Scientist: The target is the bacterial addiction module toxin RelE: MAYYNVIWRTSAERELRRLPREAITNMVALAAALANDPFPRGVTKLAGTEHTWRLRSGDYRLIYSVAGEALVVEIVRVGHRKEVYR

The starting nanobody, numbered sequentially along its chain, is: QVQLQESGGGLVQPGGSLRLSCAASGLKYPALEWSWYRQAPGKERELVATTFSNVNFIQYADSVKGRFTISRDNAKNTVSLQMNSLKPEDTAVYYCNLIELRRGRLLDYWGQGTQVTVSS

Predicted starting complex, target first:
Amino acid sequence: MAYYNVIWRTSAERELRRLPREAITNMVALAAALANDPFPRGVTKLAGTEHTWRLRSGDYRLIYSVAGEALVVEIVRVGHRKEVYR
Amino acid sequence: QVQLQESGGGLVQPGGSLRLSCAASGLKYPALEWSWYRQAPGKERELVATTFSNVNFIQYADSVKGRFTISRDNAKNTVSLQMNSLKPEDTAVYYCNLIELRRGRLLDYWGQGTQVTVSS
């Protein structure tokens, strides 16, 4: 099984700081798991994109892109479901 | 069976420094998150500092910003808290907390605590 390098966009790191603490831990845990499986159960491809995916945990969402040939997952957005698509 | 061993607490004068350490043994999976908490008598336990192994994220309580520094050594499974410019208000039992990510589940571990006393 391929192992992906998971990196965080600087803007996503700033978004992470604004979340409640439990949500921070949950989002970081979801991102860490993508190194072993970038398409886990429950993932959704974002409409109108070729390489962008969404995972959820409660009211929070993790938005990431997958560069399969480079074996990179980039965390692009993280936030509350009401805010993360704006 | 994961165990956390804290060290470095003690009695210090105001303005002094202490360095707390916490070592984990028995981890089956890499640590995801390390935190230090503290609890003063009659108060609720509060977060002091936290860091993650896999994202550039460090967070401090406002009351300790600029005075305390959290650091980790992933190879040794340790976390440290350098506490400078200590004040009587920092007197508390300090607890190490570790979160292990095991096959998609978060497992939460706590140390027994180490006393820090800041007194003239």

Colleague: Every structure and shift in binding here is computed by a model, not measured.

Scientist: What does L32S+S35P+F52L do to the nanobody?

Colleague: It is predicted to be strongly deleterious. In the starting design, Leu32 in CDR1 rests on the target's Val28 and Ala29, Ser35 hydrogen bonds to its Arg21, and Phe52 in CDR2 covers its Ile24, Thr25 and Val28. The mutant cannot be placed reliably. It gives up nonpolar surface and a hydroxyl together, so no single change can be blamed.

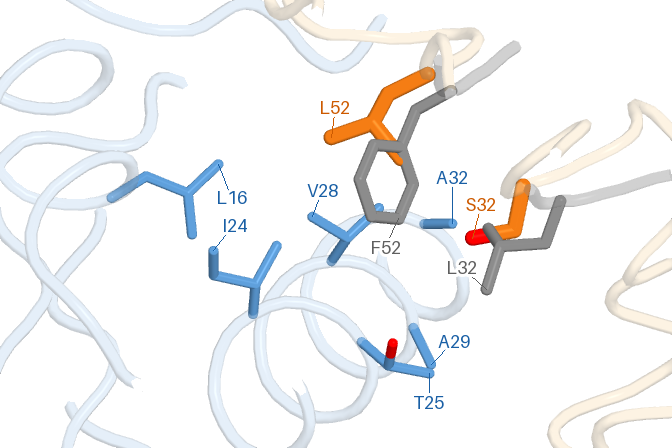
L32S and F52L near target Ile24, Thr25, Val28 and Ala29, with old side chains gray, new ones orange and target residues blue. Each close-up shows one of several predicted models, with close polar atoms joined by dashes; only those that persist from model to model count as bonds in the text.

Scientist: And L32S+S35T+F52L, with threonine at 35?

Colleague: This also falls far behind the starting design in the prediction, with no dependable binding arrangement. Threonine keeps a hydroxyl and spares the backbone proline's constraints, yet brings no rescue. That casts suspicion on the shared changes at 32 and 52, though threonine may not suit either.

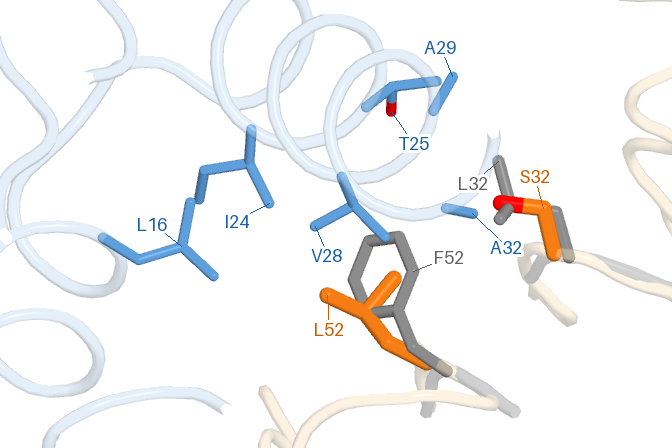
F52L and L32S beside target Ile24, Thr25, Val28 and Ala29.

Scientist: What about K28T, in CDR1?

Colleague: It is predicted to be neutral. Neither lysine nor threonine makes a lasting contact with RelE, so the charge here seems to matter little. The starting design remains the incumbent.

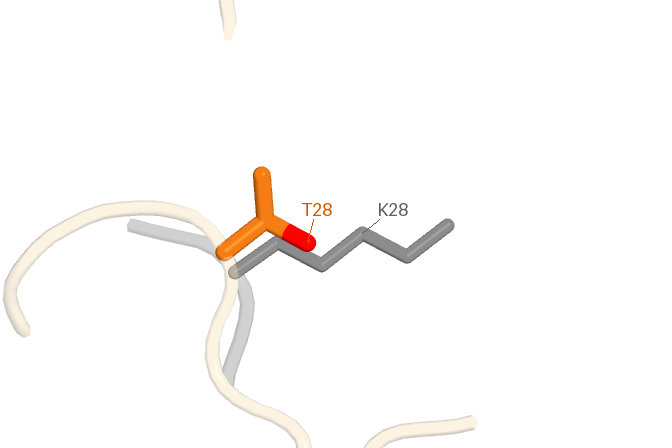
K28T, with no target residue near enough to draw.

Scientist: How does V55I+L101R+L106F fare?

Colleague: Predicted affinity is lower. Val55 in CDR2 sits against the target's Trp8, Glu13, Leu16 and Val28, whereas isoleucine holds only Trp8 and Val28. In CDR3, Arg101 meets the target's Ala29 as leucine did, and Phe106 settles onto Thr25, Asn26 and Ala29, which leucine only grazed. That closer contact may be outweighed by the poorer fit at 55, or by a charge beside alanine's methyl group.

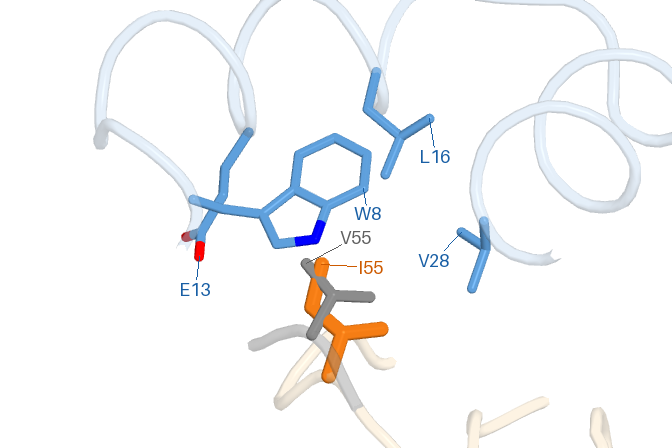
V55I with target Trp8, Glu13, Leu16 and Val28.

Scientist: What happens with F52A alone?

Colleague: It is a poorer predicted binder, and its position on RelE becomes uncertain. A methyl group presumably cannot replace the ring lying over the target's Ile24, Thr25 and Val28. As a lone change, it shows that the model favors Phe52 in its own right.

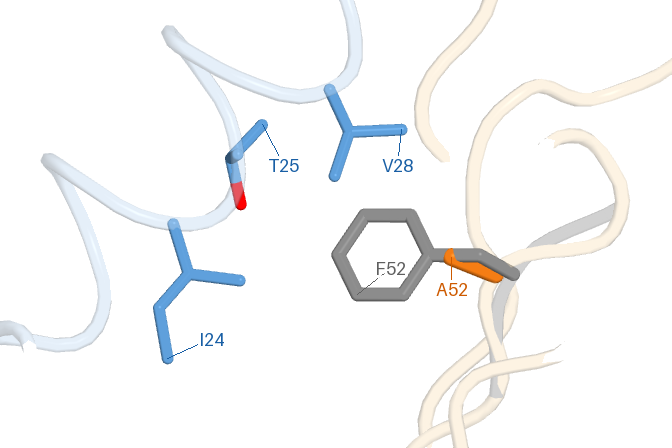
F52A laid onto the earlier design's pose, by target Ile24, Thr25 and Val28.

Scientist: Suppose the changes are all in CDR2, as in T50L+F52L+V55H?

Colleague: That is predicted to diminish binding sharply, and no trustworthy complex emerges. Leu50 cannot make threonine's hydrogen bond to the target's Arg21, Leu52 lacks the flat ring, and His55 brings polar atoms to the largely nonpolar patch around the target's Trp8 and Leu16. Any of these could contribute.

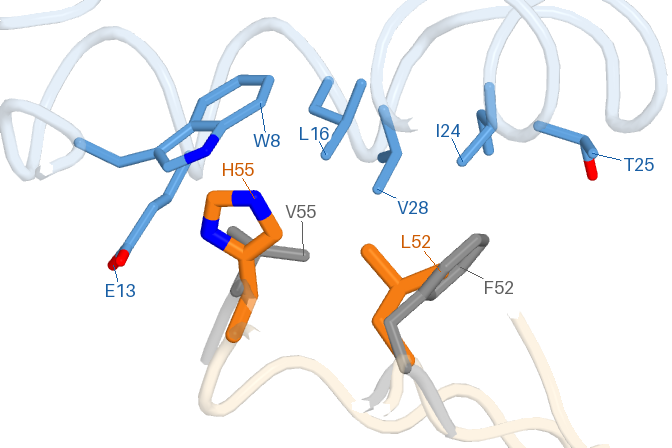
V55H and F52L laid onto the earlier design's pose, near target Trp8, Leu16, Ile24 and Val28.

Scientist: What does L106F do by itself?

Colleague: It comes out far behind in the prediction. Leu106 only brushes the target's Thr25, Asn26 and Ala29, and with phenylalanine the model cannot settle on a placement. The same ring did fit there alongside V55I+L101R, in a mutant that lost less, so simple crowding is an incomplete explanation. Its effect seems to depend on the other changes.

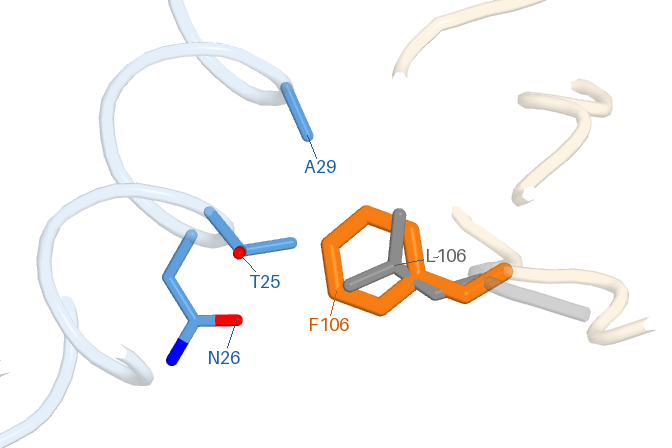
L106F beside target Thr25, Asn26 and Ala29.

Scientist: And L101W, also in CDR3?

Colleague: It is predicted to be deleterious. Tryptophan lies against the target's Ala29 just as leucine does, and the binder's Leu106 even gains contact with the target's Thr25. The contacts do not explain the loss, but the larger ring finds no new steady partner.

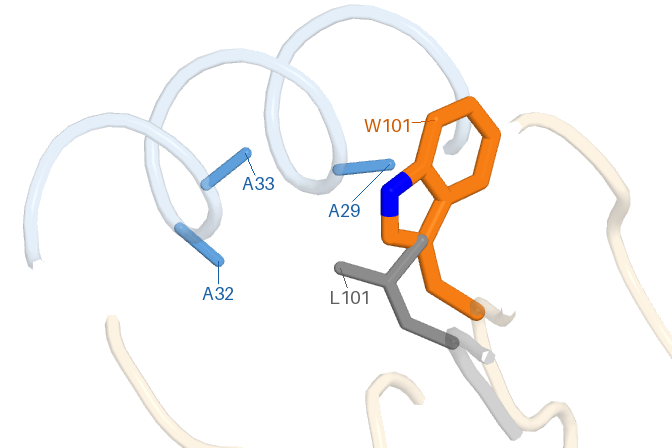
L101W near target Ala29, Ala32 and Ala33.

Scientist: How about V55F, in CDR2?

Colleague: It is predicted to boost binding, and becomes the incumbent. Phenylalanine touches the same target residues as valine: Trp8, Glu13, Leu16 and Val28. A broad ring probably fills the space between them more fully and buries more nonpolar surface, with Trp8 as an aromatic neighbor. The gain comes even though the binder's Leu32 loses contact with the target's Val28.

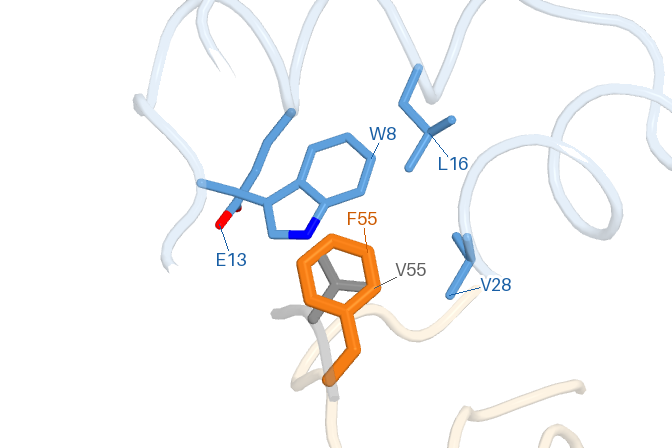
V55F among target Trp8, Glu13, Leu16 and Val28.

Scientist: With Phe55 carried forward, what does S35G+F52Y+L106S give?

Colleague: Predicted affinity is much lower. Gly35 loses the hydrogen bond to the target's Arg21, Tyr52 keeps Val28 but leaves Ile24 and Thr25, and Ser106 has no lasting contact. The binder's Leu32 regains the target's Val28, evidently too little compensation. Tyrosine's hydroxyl may displace the ring from its nonpolar seat, though the other changes cloud that reading.

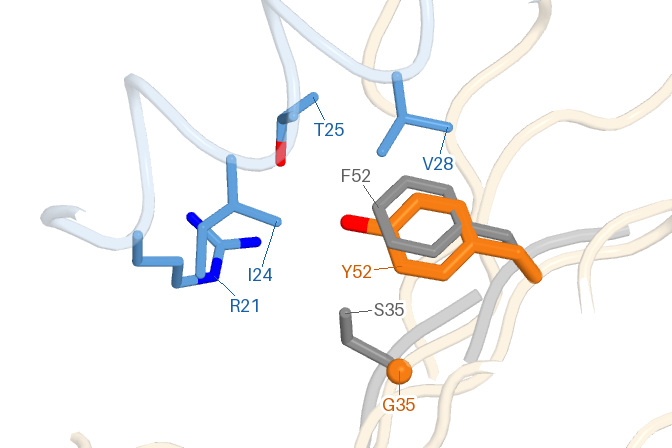
F52Y and S35G with target Arg21, Ile24, Thr25 and Val28.

Scientist: What about T50E+I58D+I99H?

Colleague: It is a much poorer predicted binder. In the incumbent, Thr50 only skims the target's Arg21, the backbone of Ile58 hydrogen bonds to its Arg17, and Ile99 in CDR3 grazes its Thr25. Acids might seem suited to those arginines, but neither forms a salt bridge. Glu50 merely brushes Arg21 and Thr25, Asp58 loses the backbone bond, and His99 makes no steady contact. Carboxylates near an interface can cost hydration without gaining a partner.

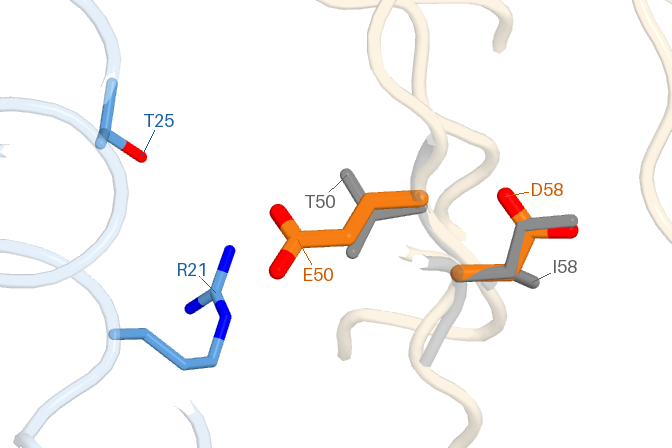
T50E and I58D, shown with target Arg21 and Thr25.

Scientist: And K28T+S53T+F55V?

Colleague: It comes out behind in the prediction. The binder's positions 28 and 53 stay clear of RelE before and after. Val55 holds the target's Trp8, Glu13 and Val28 but misses Leu16, and the bond from the binder's Ile58 to the target's Arg17 disappears. Since K28T was neutral earlier, giving up the ring is the likeliest cause.

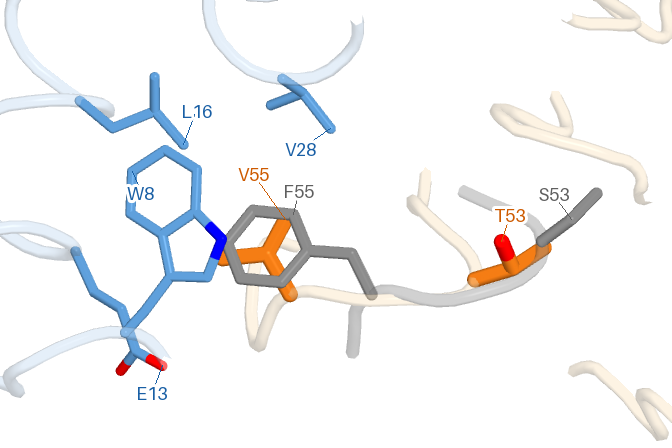
F55V and S53T near target Trp8, Glu13, Leu16 and Val28.

Scientist: How does F52Y+F55M+I58P compare?

Colleague: It is predicted to diminish binding. Flexible Met55 reaches the same target residues as phenylalanine, and the binder's Leu32 recovers the target's Val28. However, Tyr52 touches Ile24 and Val28 without Thr25, and Pro58 loses the backbone bond to the target's Arg17. Proline has no amide hydrogen and restricts the backbone, which could disturb that bond. Methionine's own effect cannot be separated out.

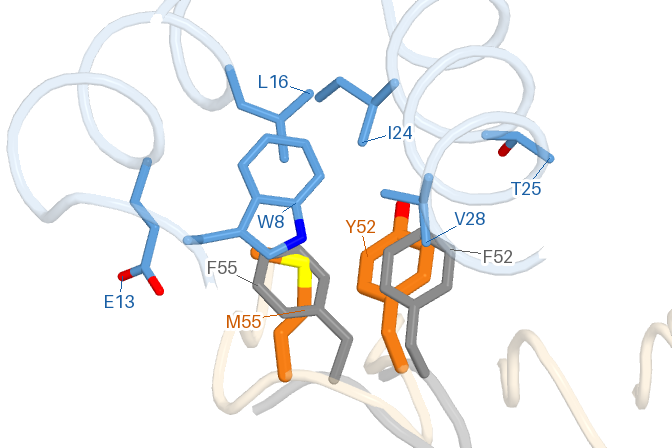
F55M and F52Y with target Trp8, Leu16, Ile24, Thr25 and Val28.

Scientist: What of S35D+F52H+F55Y?

Colleague: It is predicted to be severely deleterious, with no convincing fit to RelE. Both phenylalanines give way to more polar rings where they faced mostly hydrophobic target residues, so aromatic character alone may not suffice. Asp35 could in principle pair with the target's Arg21, but the binder's Glu33 already does, and another acid nearby may be unwelcome.

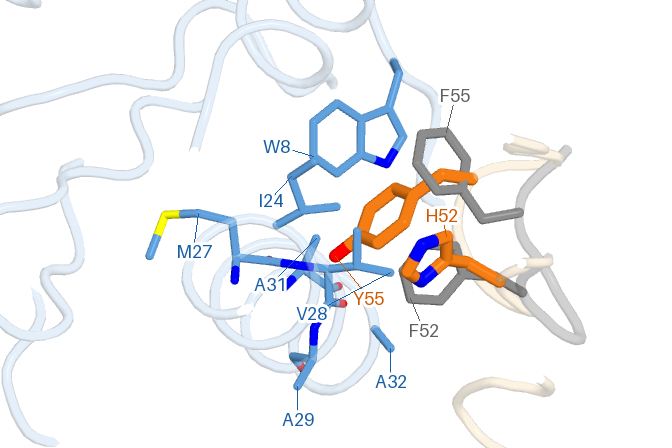
F55Y and F52H laid onto the earlier design's pose, near target Trp8, Ile24, Met27 and Val28.

Scientist: And F55V+G104N+D108S?

Colleague: Predicted affinity is lower. Val55 keeps only the target's Trp8 and Val28, losing Glu13 and Leu16, while the binder's Leu32 returns to Val28. Neither CDR3 position engages RelE before or after. The result again fits valine underfilling the space that phenylalanine occupies.

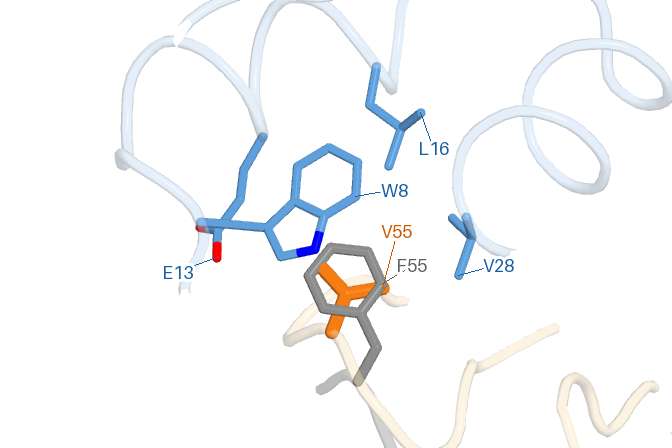
F55V beside target Trp8, Glu13, Leu16 and Val28.

Scientist: What does G104N+R105G+L107P do to CDR3?

Colleague: It is predicted to be beneficial, and takes over as the incumbent. None of these positions contacts RelE steadily, with old or new residues, but the neighboring Leu106 now rests on the target's Ala29. Asparagine and glycine are common in turns and proline stiffens a loop, so together they may present Leu106 better. That is an inference, and no one change can take the credit.

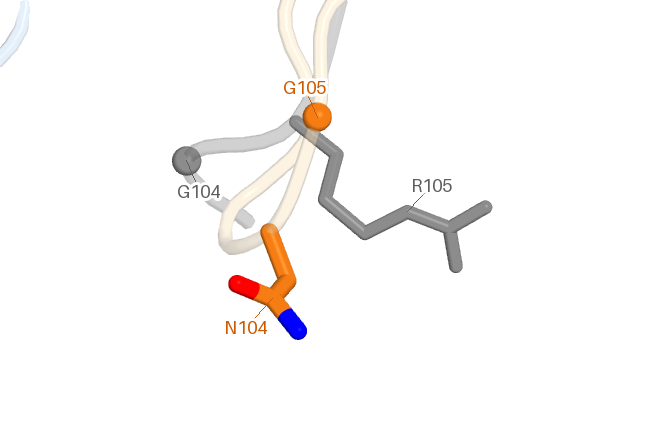
G104N and R105G, with no target residue close enough to show.

Scientist: With that loop kept, what about L32V+F57Y+L106G?

Colleague: It comes out far behind in the prediction, and how it would sit on RelE is unclear. Valine shortens the side chain that met the target's Val28 and Ala29, and glycine removes Leu106's contact with Ala29. Tyrosine adds a hydroxyl where Phe57, in CDR2, lay against the target's Leu16, Arg17 and Ile24. Each could plausibly weaken the hydrophobic fit.

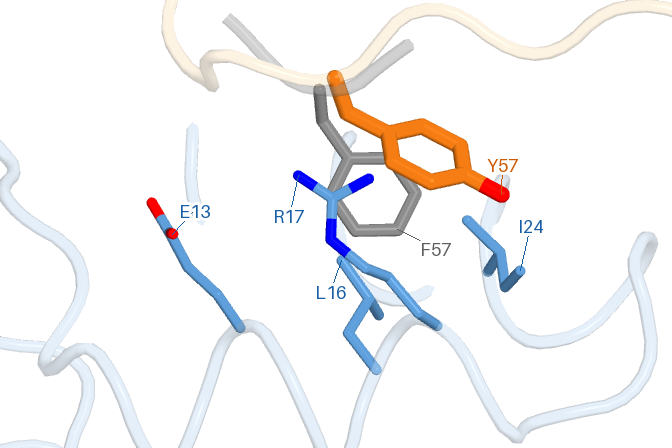
F57Y near target Glu13, Leu16, Arg17 and Ile24.

Scientist: Which design is best overall?

Colleague: The one carrying V55F+G104N+R105G+L107P. It is a far better predicted binder than the starting nanobody, and its interface is modelled with confidence.

Its sequence is: QVQLQESGGGLVQPGGSLRLSCAASGLKYPALEWSWYRQAPGKERELVATTFSNFNFIQYADSVKGRFTISRDNAKNTVSLQMNSLKPEDTAVYYCNLIELRRNGLPDYWGQGTQVTVSS

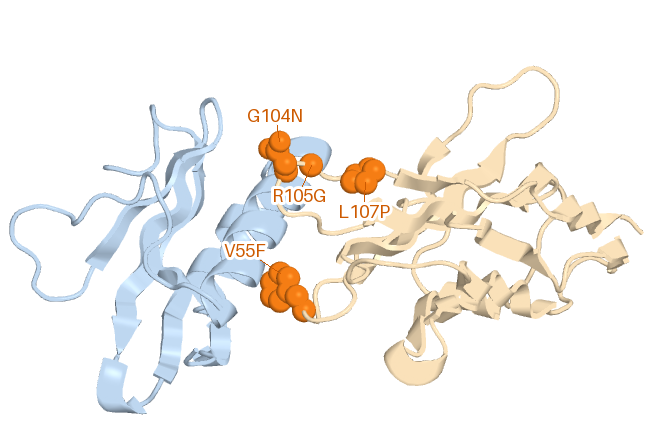
The final complex, with the target pale blue, the binder pale orange and side chains that differ from the start as orange spheres.

Scientist: So what does RelE want from a binder?

Colleague: The predictions favor hydrophobic coverage of its helical face and the adjoining strand residue Trp8. The binder's Phe52 covers the target's Ile24, Thr25 and Val28, Phe55 fits among Trp8, Glu13, Leu16 and Val28, and Phe57 lies on Leu16, Arg17 and Ile24. Leucines at binder positions 32, 101 and 106 gather around the target's Ala29, apparently helped by the shape of CDR3.

They also favor precisely placed polar partners. The target's Arg21 takes a salt bridge from Glu33, hydrogen bonds from Ser35 and framework Tyr37, and nonpolar contact from framework Leu47. Glu33 also bonds to the target's Thr25, and the backbone of Ile58 to its Arg17.

Lone changes argue against alanine at binder position 52, tryptophan at 101 and phenylalanine at 106, and for phenylalanine over valine at 55. Less directly, the combined mutants argue against polar rings at 52, 55 and 57, smaller residues at 32 and 106, replacing Ser35 or Ile58, and adding acids simply because the target has arginines nearby.